The target was a STAS/SEC14 domain-containing protein from a Myxococcales bacterium. Its site was a largely hydrophobic surface formed by helices and adjoining loops.

Target sequence: MGIPEFDESEWPILRVIFDVSLTPEEVDEYLARCAEMLARRERMALLIDARKAEIPDAKTRARFVDFFETQRPRTRRYIAGMAVVLQTAMGRGVVTAITWIESPTFPVKSFEHASEARMWLKDLLGAH

Starting 63-residue minibinder: SRKMEEGFSLFFKYLAKKINSGKPVTVEELREITRRLLQAVYAYLDGEISLEELDRIMEKIIQ

Structure prediction before any mutation:
Amino acid sequence: MGIPEFDESEWPILRVIFDVSLTPEEVDEYLARCAEMLARRERMALLIDARKAEIPDAKTRARFVDFFETQRPRTRRYIAGMAVVLQTAMGRGVVTAITWIESPTFPVKSFEHASEARMWLKDLLGAH
Amino acid sequence: SRKMEEGFSLFFKYLAKKINSGKPVTVEELREITRRLLQAVYAYLDGEISLEELDRIMEKIIQ
Repeated sequence: MGIPEFDESEWPILRVIFDVSLTPEEVDEYLARCAEMLARRERMALLIDARKAEIPDAKTRARFVDFFETQRPRTRRYIAGMAVVLQTAMGRGVVTAITWIESPTFPVKSFEHASEARMWLKDLLGAH
Repeated sequence: SRKMEEGFSLFFKYLAKKINSGKPVTVEELREITRRLLQAVYAYLDGEISLEELDRIMEKIIQ
């Protein structure tokens, strides 16, 4: 049972590591942790390690949509950006397409390497 | 996963086919086509349609 790992060691960069798919209980815990992080009311940047992640099922996707719609005022204010680490060009292209369609409240960009992602996030945090 | 890879390979195939058709489209039209292609991939990943059905649906979407 793999719960997404939340790694705060590089705060204000919050690293979230996804393994394979999540159970409904793991989705509950993930969303509760997301809400807890946003409730701190501290500016942060998200480093998403999605190299092993799969597209969630329809029920889980609907829960994510509902959560982020409910949280839009907080994400707009406290998330400087989200960097998604994916090893394949196809995966990175998928992130680009989804970002274009969904128009999130914060910048989203995908990278092959975590080092590139960290550099980009630091720039966002420094620019205000 | 192999299913995710197969679905999104078709997604990019048809998106590229639309862009490379040489027919003018507005940004809004292309965004809507892309949204419909993505929704079709989700239907495939969710087990609602087969890969062969996905291919046919995507062909119709970009016409």

The binder's first helix lay against target Glu54, Ile55, Met90, Gly93, Val94 and Ala97, and its second against target Ile55, Arg61, Trp100 and Ile101. All structures and outcomes here were computed predictions, not laboratory measurements. Each round altered the current lead, initially the starting design.

Round 1 made the changes E5R/L38A. Binder Glu5 had grazed target Met90, and binder Leu38 had rested on target Ile101. Were the binder to take on both, the predicted result would be a large loss of binding. No reliable complex emerged, possibly because alanine left a hydrophobic gap, although the charge reversal may also have contributed.

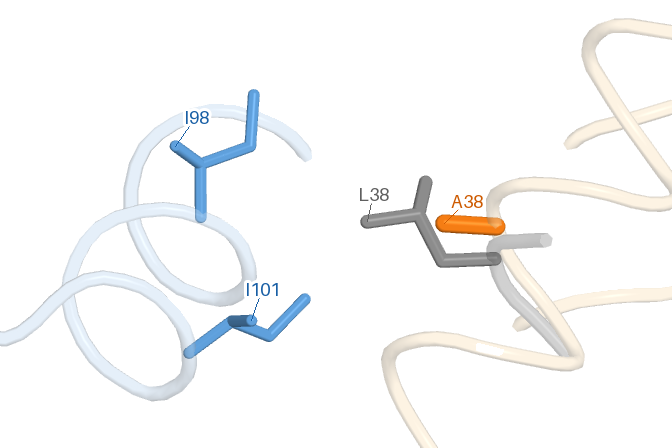
L38A beside target Ile98 and Ile101, with the old side chain gray, the new one orange and target residues blue. Each close-up shows one of several predicted models, with close polar atoms joined by dashes; the text counts only contacts that most of the models share.

Round 2 tried V27M/Y42E/L45I/D46F. Binder Val27 had brushed target Trp100, binder Tyr42 and Leu45 had covered target Ile55, and target Arg61 had lain against Tyr42 while forming a salt bridge with binder Asp46. Carrying these changes, the modelled complex appeared far less stable than the current lead. The binder found no settled position, plausibly because it lost both an aromatic ring and the salt bridge.

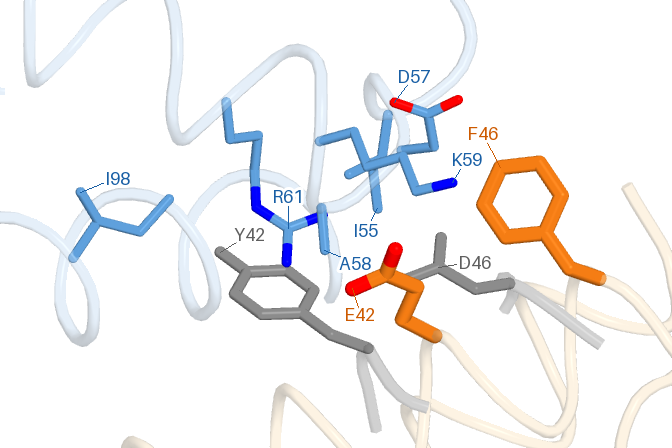
Y42E/D46F with target Ile55, Asp57, Ala58, Lys59, Arg61 and Ile98.

Round 3 applied F12L/L30Q/R31Y/D46S. Binder Phe12 had covered target Met90, Gly93 and Val94, binder Leu30 and Arg31 had met target Trp100, and Asp46 had held the salt bridge. With these introduced, predicted affinity fell sharply. No dependable pose remained, perhaps because several anchors weakened together.

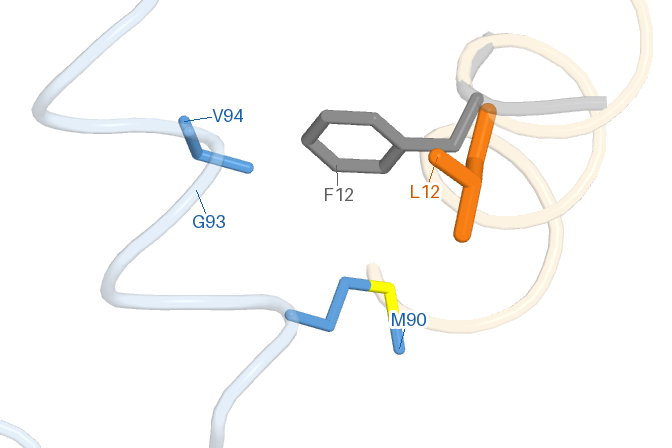
F12L, overlaid on the earlier pose, with target Met90, Gly93 and Val94.

Round 4 tested F8L/R35H. Binder Phe8 had spanned target Ile55, Met90 and Val94, and binder Arg35 had leaned on target Ile101. For this pair, the model expected binding to fall. His35 kept the Ile101 contact, and binder Arg31 gained packing and a backbone hydrogen bond there. Leu8 no longer reached Ile55, suggesting that it filled the space less well.

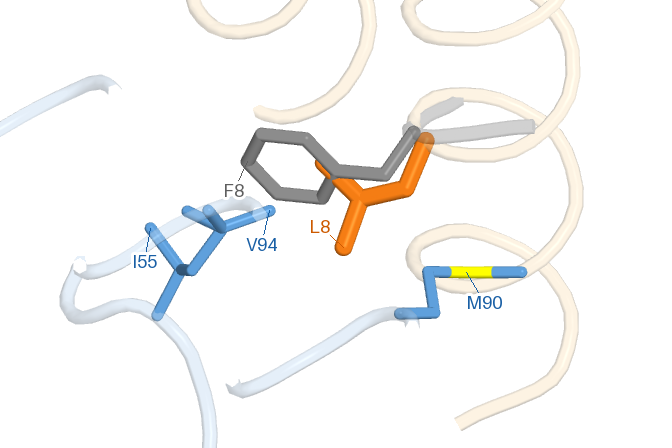
F8L with target Ile55, Met90 and Val94.

Round 5 introduced Y42F/L45H where both old residues had touched target Ile55, and the tyrosine also target Arg61. Were the binder to adopt them, a loss of binding would be expected. Those contacts persisted, although binder Met4 left target Glu54. Polar histidine may have suited the isoleucine poorly, but the two changes were not separated.

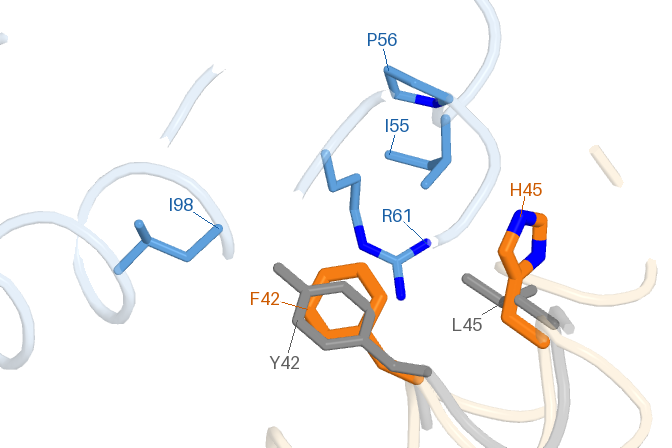
Y42F/L45H with target Ile55, Pro56, Arg61 and Ile98.

Round 6, F8L/F12Y, altered both binder rings lying on target Met90 and Val94. Carrying this pair, the computed complex appeared less stable than the current lead. Tyr12 hydrogen-bonded to the backbone of both residues but stopped packing on Val94, and Leu8 again missed target Ile55. Binder Leu38 moved from target Ile101 to Ile98. The new hydrogen bonds apparently did not repay the lost packing.

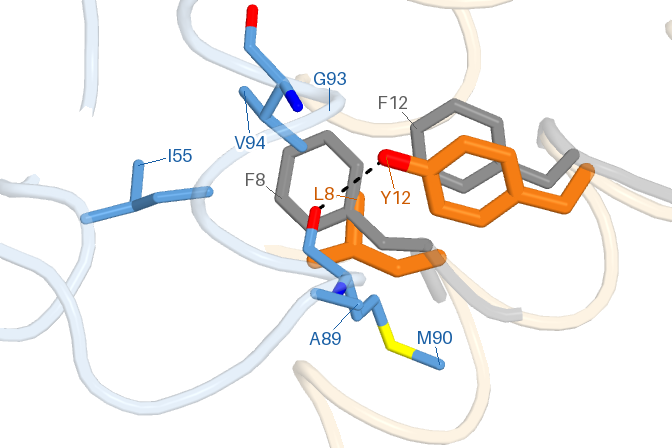
F8L/F12Y with target Ile55, Ala89, Met90, Gly93 and Val94.

Round 7 combined M4S/E5M/F12Y/R31M. The old residues had touched, respectively, target Glu54 and Ile55, the edge of Met90, the patch around Gly93, and Trp100. With these introduced, computed affinity fell steeply. The binder could not be placed reliably, leaving the cause unresolved.

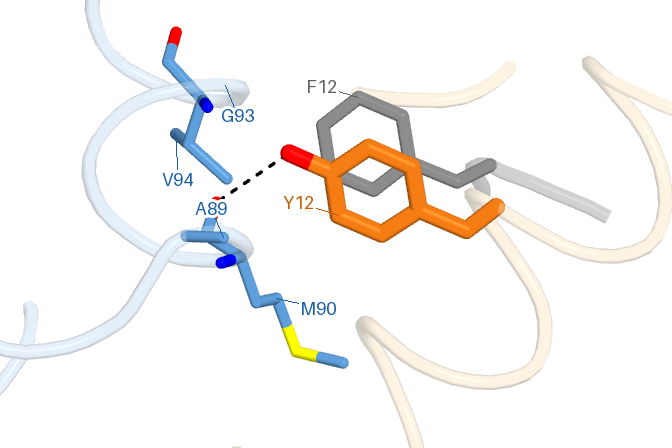
F12Y with target Ala89, Met90, Gly93 and Val94.

Round 8 made R2K/Q39E at positions without lasting target contact. The model expected binding to hold. Neither new residue engaged the target, which probably explained the tolerance despite some shifted contacts elsewhere. The starting design remained the current lead.

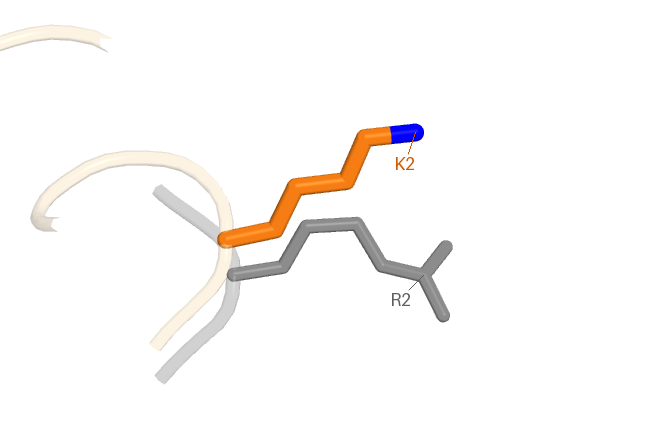
R2K, with no target residue near enough to draw.

Round 9 tried M4H/L30V. Binder Met4 had lain on target Glu54 and Ile55, and binder Leu30 on target Trp100. Were the binder to take on both, the predicted result would be weaker binding. Both positions kept their partners, and His4 added a hydrogen bond to the Ile55 backbone. However, binder Thr34 lost Trp100 and binder Leu38 lost target Ile101, suggesting a looser second helix.

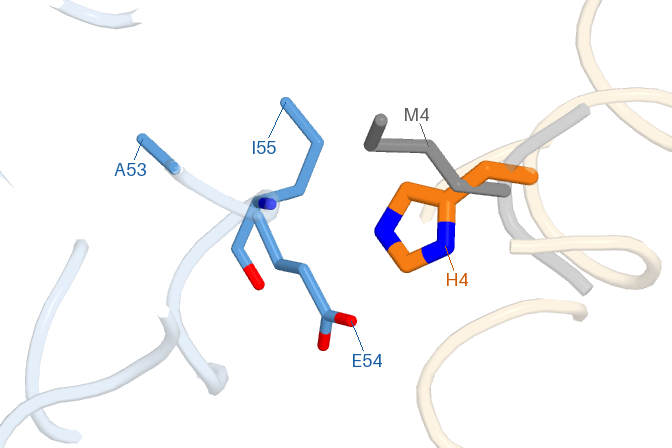
M4H with target Ala53, Glu54 and Ile55.

Round 10 tested R31K/R36E. Binder Arg31 had rested on target Trp100, while binder Arg36 had no regular target partner. Carrying these changes, the modelled complex appeared more stable, and the variant became the current lead. Lys31 lay along target Trp100 and Ile101 and hydrogen-bonded to the Trp100 backbone, while binder Arg35 bonded to the Ile101 backbone. Lysine may have fitted this helix end better, though a charge effect from Glu36 could not be excluded.

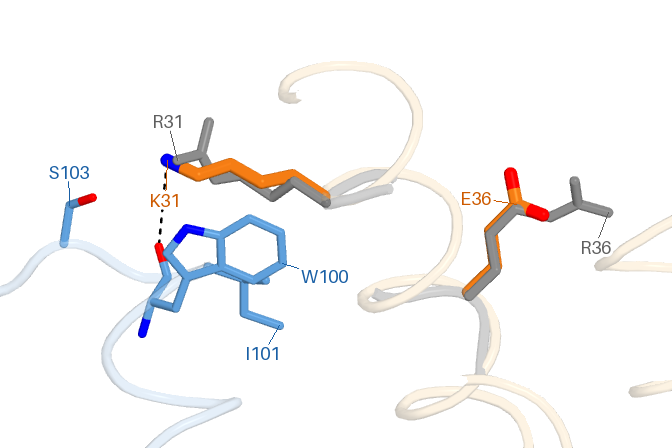
R31K/R36E with target Trp100, Ile101 and Ser103.

Round 11 applied M4V/V41A/Y42F/M58N. Binder Met4 and Tyr42 had touched target Ile55, and Tyr42 also target Arg61; the other two had made no sustained contact. With these introduced, predicted affinity rose, and all four were carried forward. Val4 only skimmed target Ile55 and Met90, Phe42 kept Arg61, and binder Leu38 gained target Ile98. Several contacts disappeared, including that of binder Phe8 with Ile55, so the contacts did not clearly explain the gain.

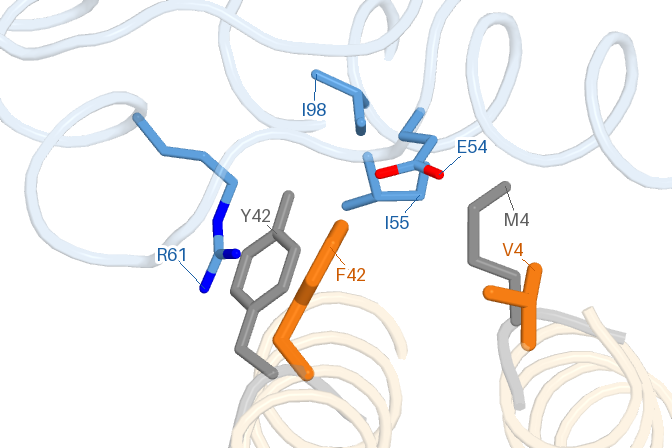
M4V/Y42F with target Glu54, Ile55, Arg61 and Ile98.

Round 12 made S9G/S50T. Binder Ser9 had grazed target Met90, and binder Ser50 sat in a loop off the interface. For this pair, the model expected binding to hold, and the current lead stayed. Both positions remained peripheral. Binder Phe8 regained target Ile55, suggesting that this contact alone mattered little.

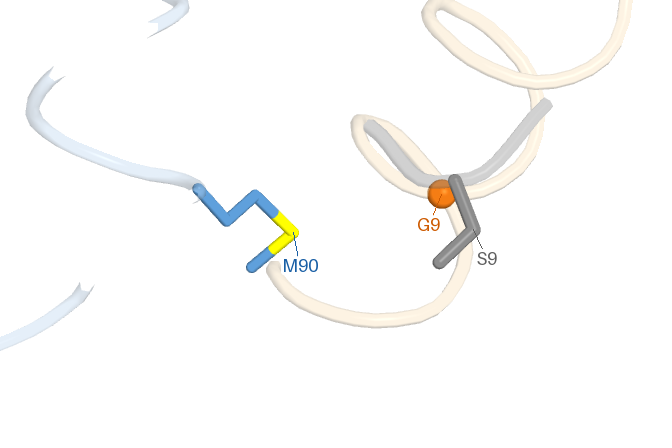
S9G with target Met90.

Round 13 introduced Y14F/E29R at positions that had not engaged the target. Were the binder to adopt them, essentially no change in binding would be expected, and they were not kept. Neither replacement found a target partner, the likely reason.

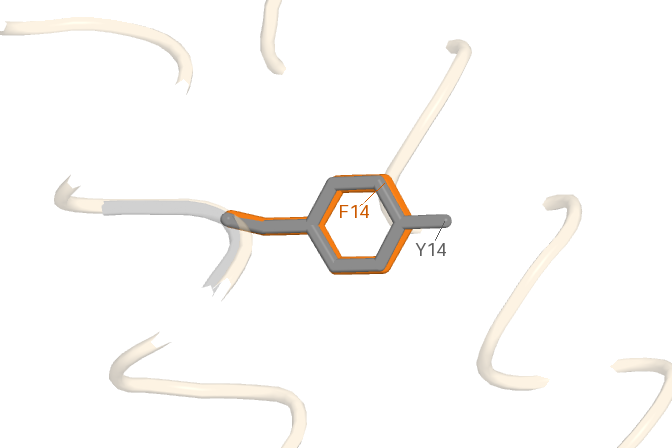
Y14F, with no target residue in drawing range.

Round 14 combined E5Y/F12Y/K31A/D46K. The old residues had met, respectively, the edge of target Met90, Gly93 and Val94, Trp100, and Arg61. Carrying these changes, the predicted complex appeared far less stable than the current lead. No credible arrangement emerged. Binder Lys46 may have repelled target Arg61, though the other changes could have shared responsibility.

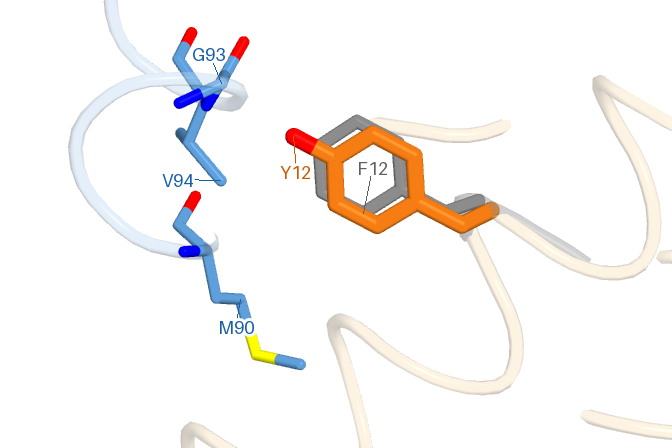
F12Y, overlaid on the earlier pose, with target Met90, Gly93 and Val94.

Round 15 tried L30I/K31Q/L38F/F42K. Binder Leu30 and Lys31 had contacted target Trp100, while binder Leu38 and Phe42 had met target Ile98 and Arg61, respectively. With these introduced, modelled affinity fell greatly. The binder's placement became uncertain; crowding by Phe38 and a positive charge beside Arg61 were plausible causes.

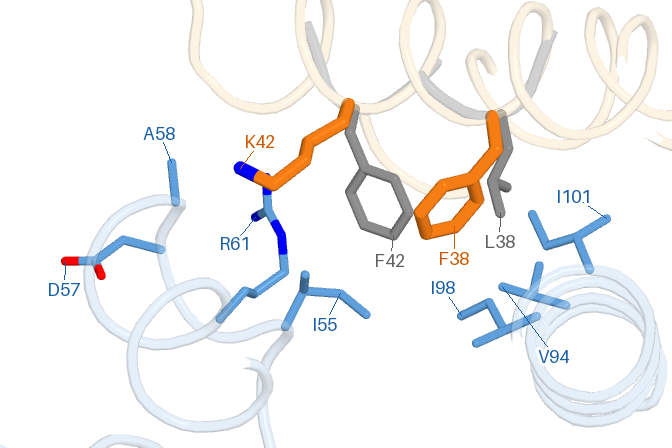
L38F/F42K, overlaid on the earlier pose, with target residues including Ile55, Arg61, Val94, Ile98 and Ile101.

Round 16, E29R/E48K, reversed two binder charges that lacked steady target partners. The model expected binding to hold, and the current lead was retained. Contacts were unchanged, consistent with both positions lying outside the interface.

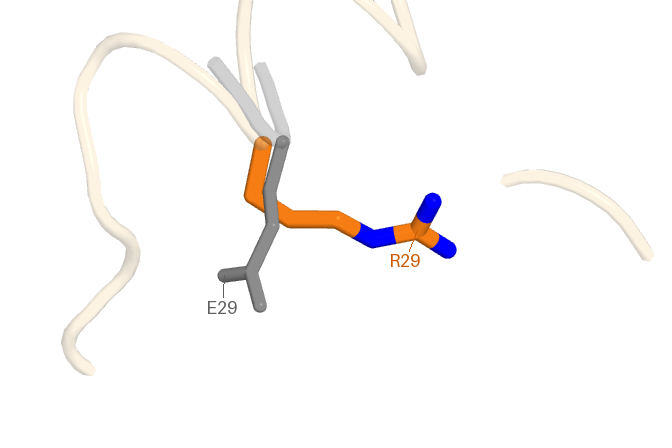
E29R, with no target residue close enough to show.

Round 17 tested F11M/K23E/K31R/F42Y. Binder Phe11, Lys31 and Phe42 had lain on target Ala97, Trp100 and Arg61, respectively, while binder Lys23 was unengaged. Were the binder to take on this set, the predicted result would be a large loss of binding. Arg31 and Tyr42 kept those partners, but Met11 left Ala97 and merely brushed target Val94. Binder Arg35 lost its backbone hydrogen bond, and binder Leu38 lost target Ile98. Removing the Phe11 ring may have unseated the interface, although two earlier changes were also undone.

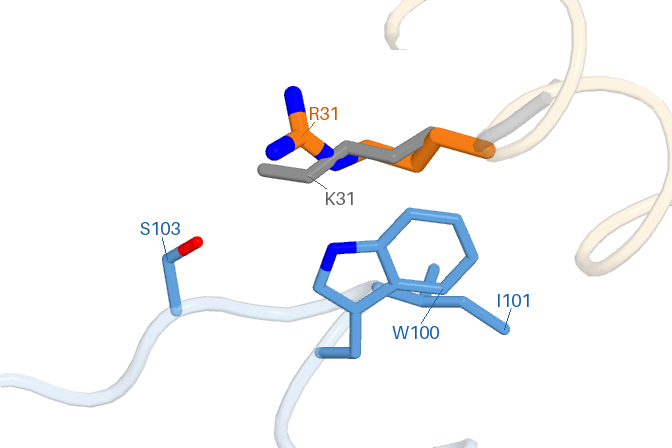
K31R with target Trp100, Ile101 and Ser103.

The best design came from round 11, carried M4V/R31K/R36E/V41A/Y42F/M58N, and was predicted to bind far better than the start, with a confidently modelled interface.

Final sequence: SRKVEEGFSLFFKYLAKKINSGKPVTVEELKEITRELLQAAFAYLDGEISLEELDRINEKIIQ

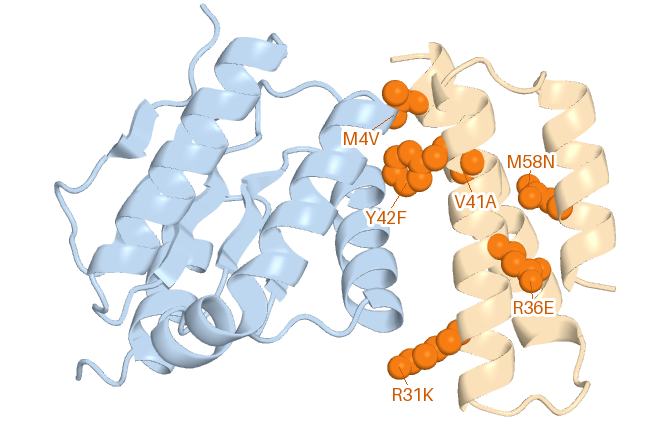
The final complex, with the target pale blue, the binder pale orange and side chains differing from the start as orange spheres.

Overall, the predictions favored a hydrophobic binder face with polar contacts at its edges. On the first helix, phenylalanines at 8, 11 and 12 covered target Met90, Gly93, Val94 and Ala97. On the second, Leu30, Lys31, Thr34 and Arg35 surrounded target Trp100 and Ile101, with the long basic side chains offering both packing and access to the backbone. Binder Leu38 supplied a medium aliphatic group for target Ile98, while aromatic Phe42 and acidic Asp46 held target Arg61.

Because changes always came in groups, these preferences remained inferences. The predictions disfavored sets that replaced the first helix's phenylalanines, even with tyrosine at 12, altered Leu30, shrank or enlarged Leu38, put a charge at 42 or removed the acid at 46. Sets confined to the binder's periphery were tolerated but brought no predicted gain.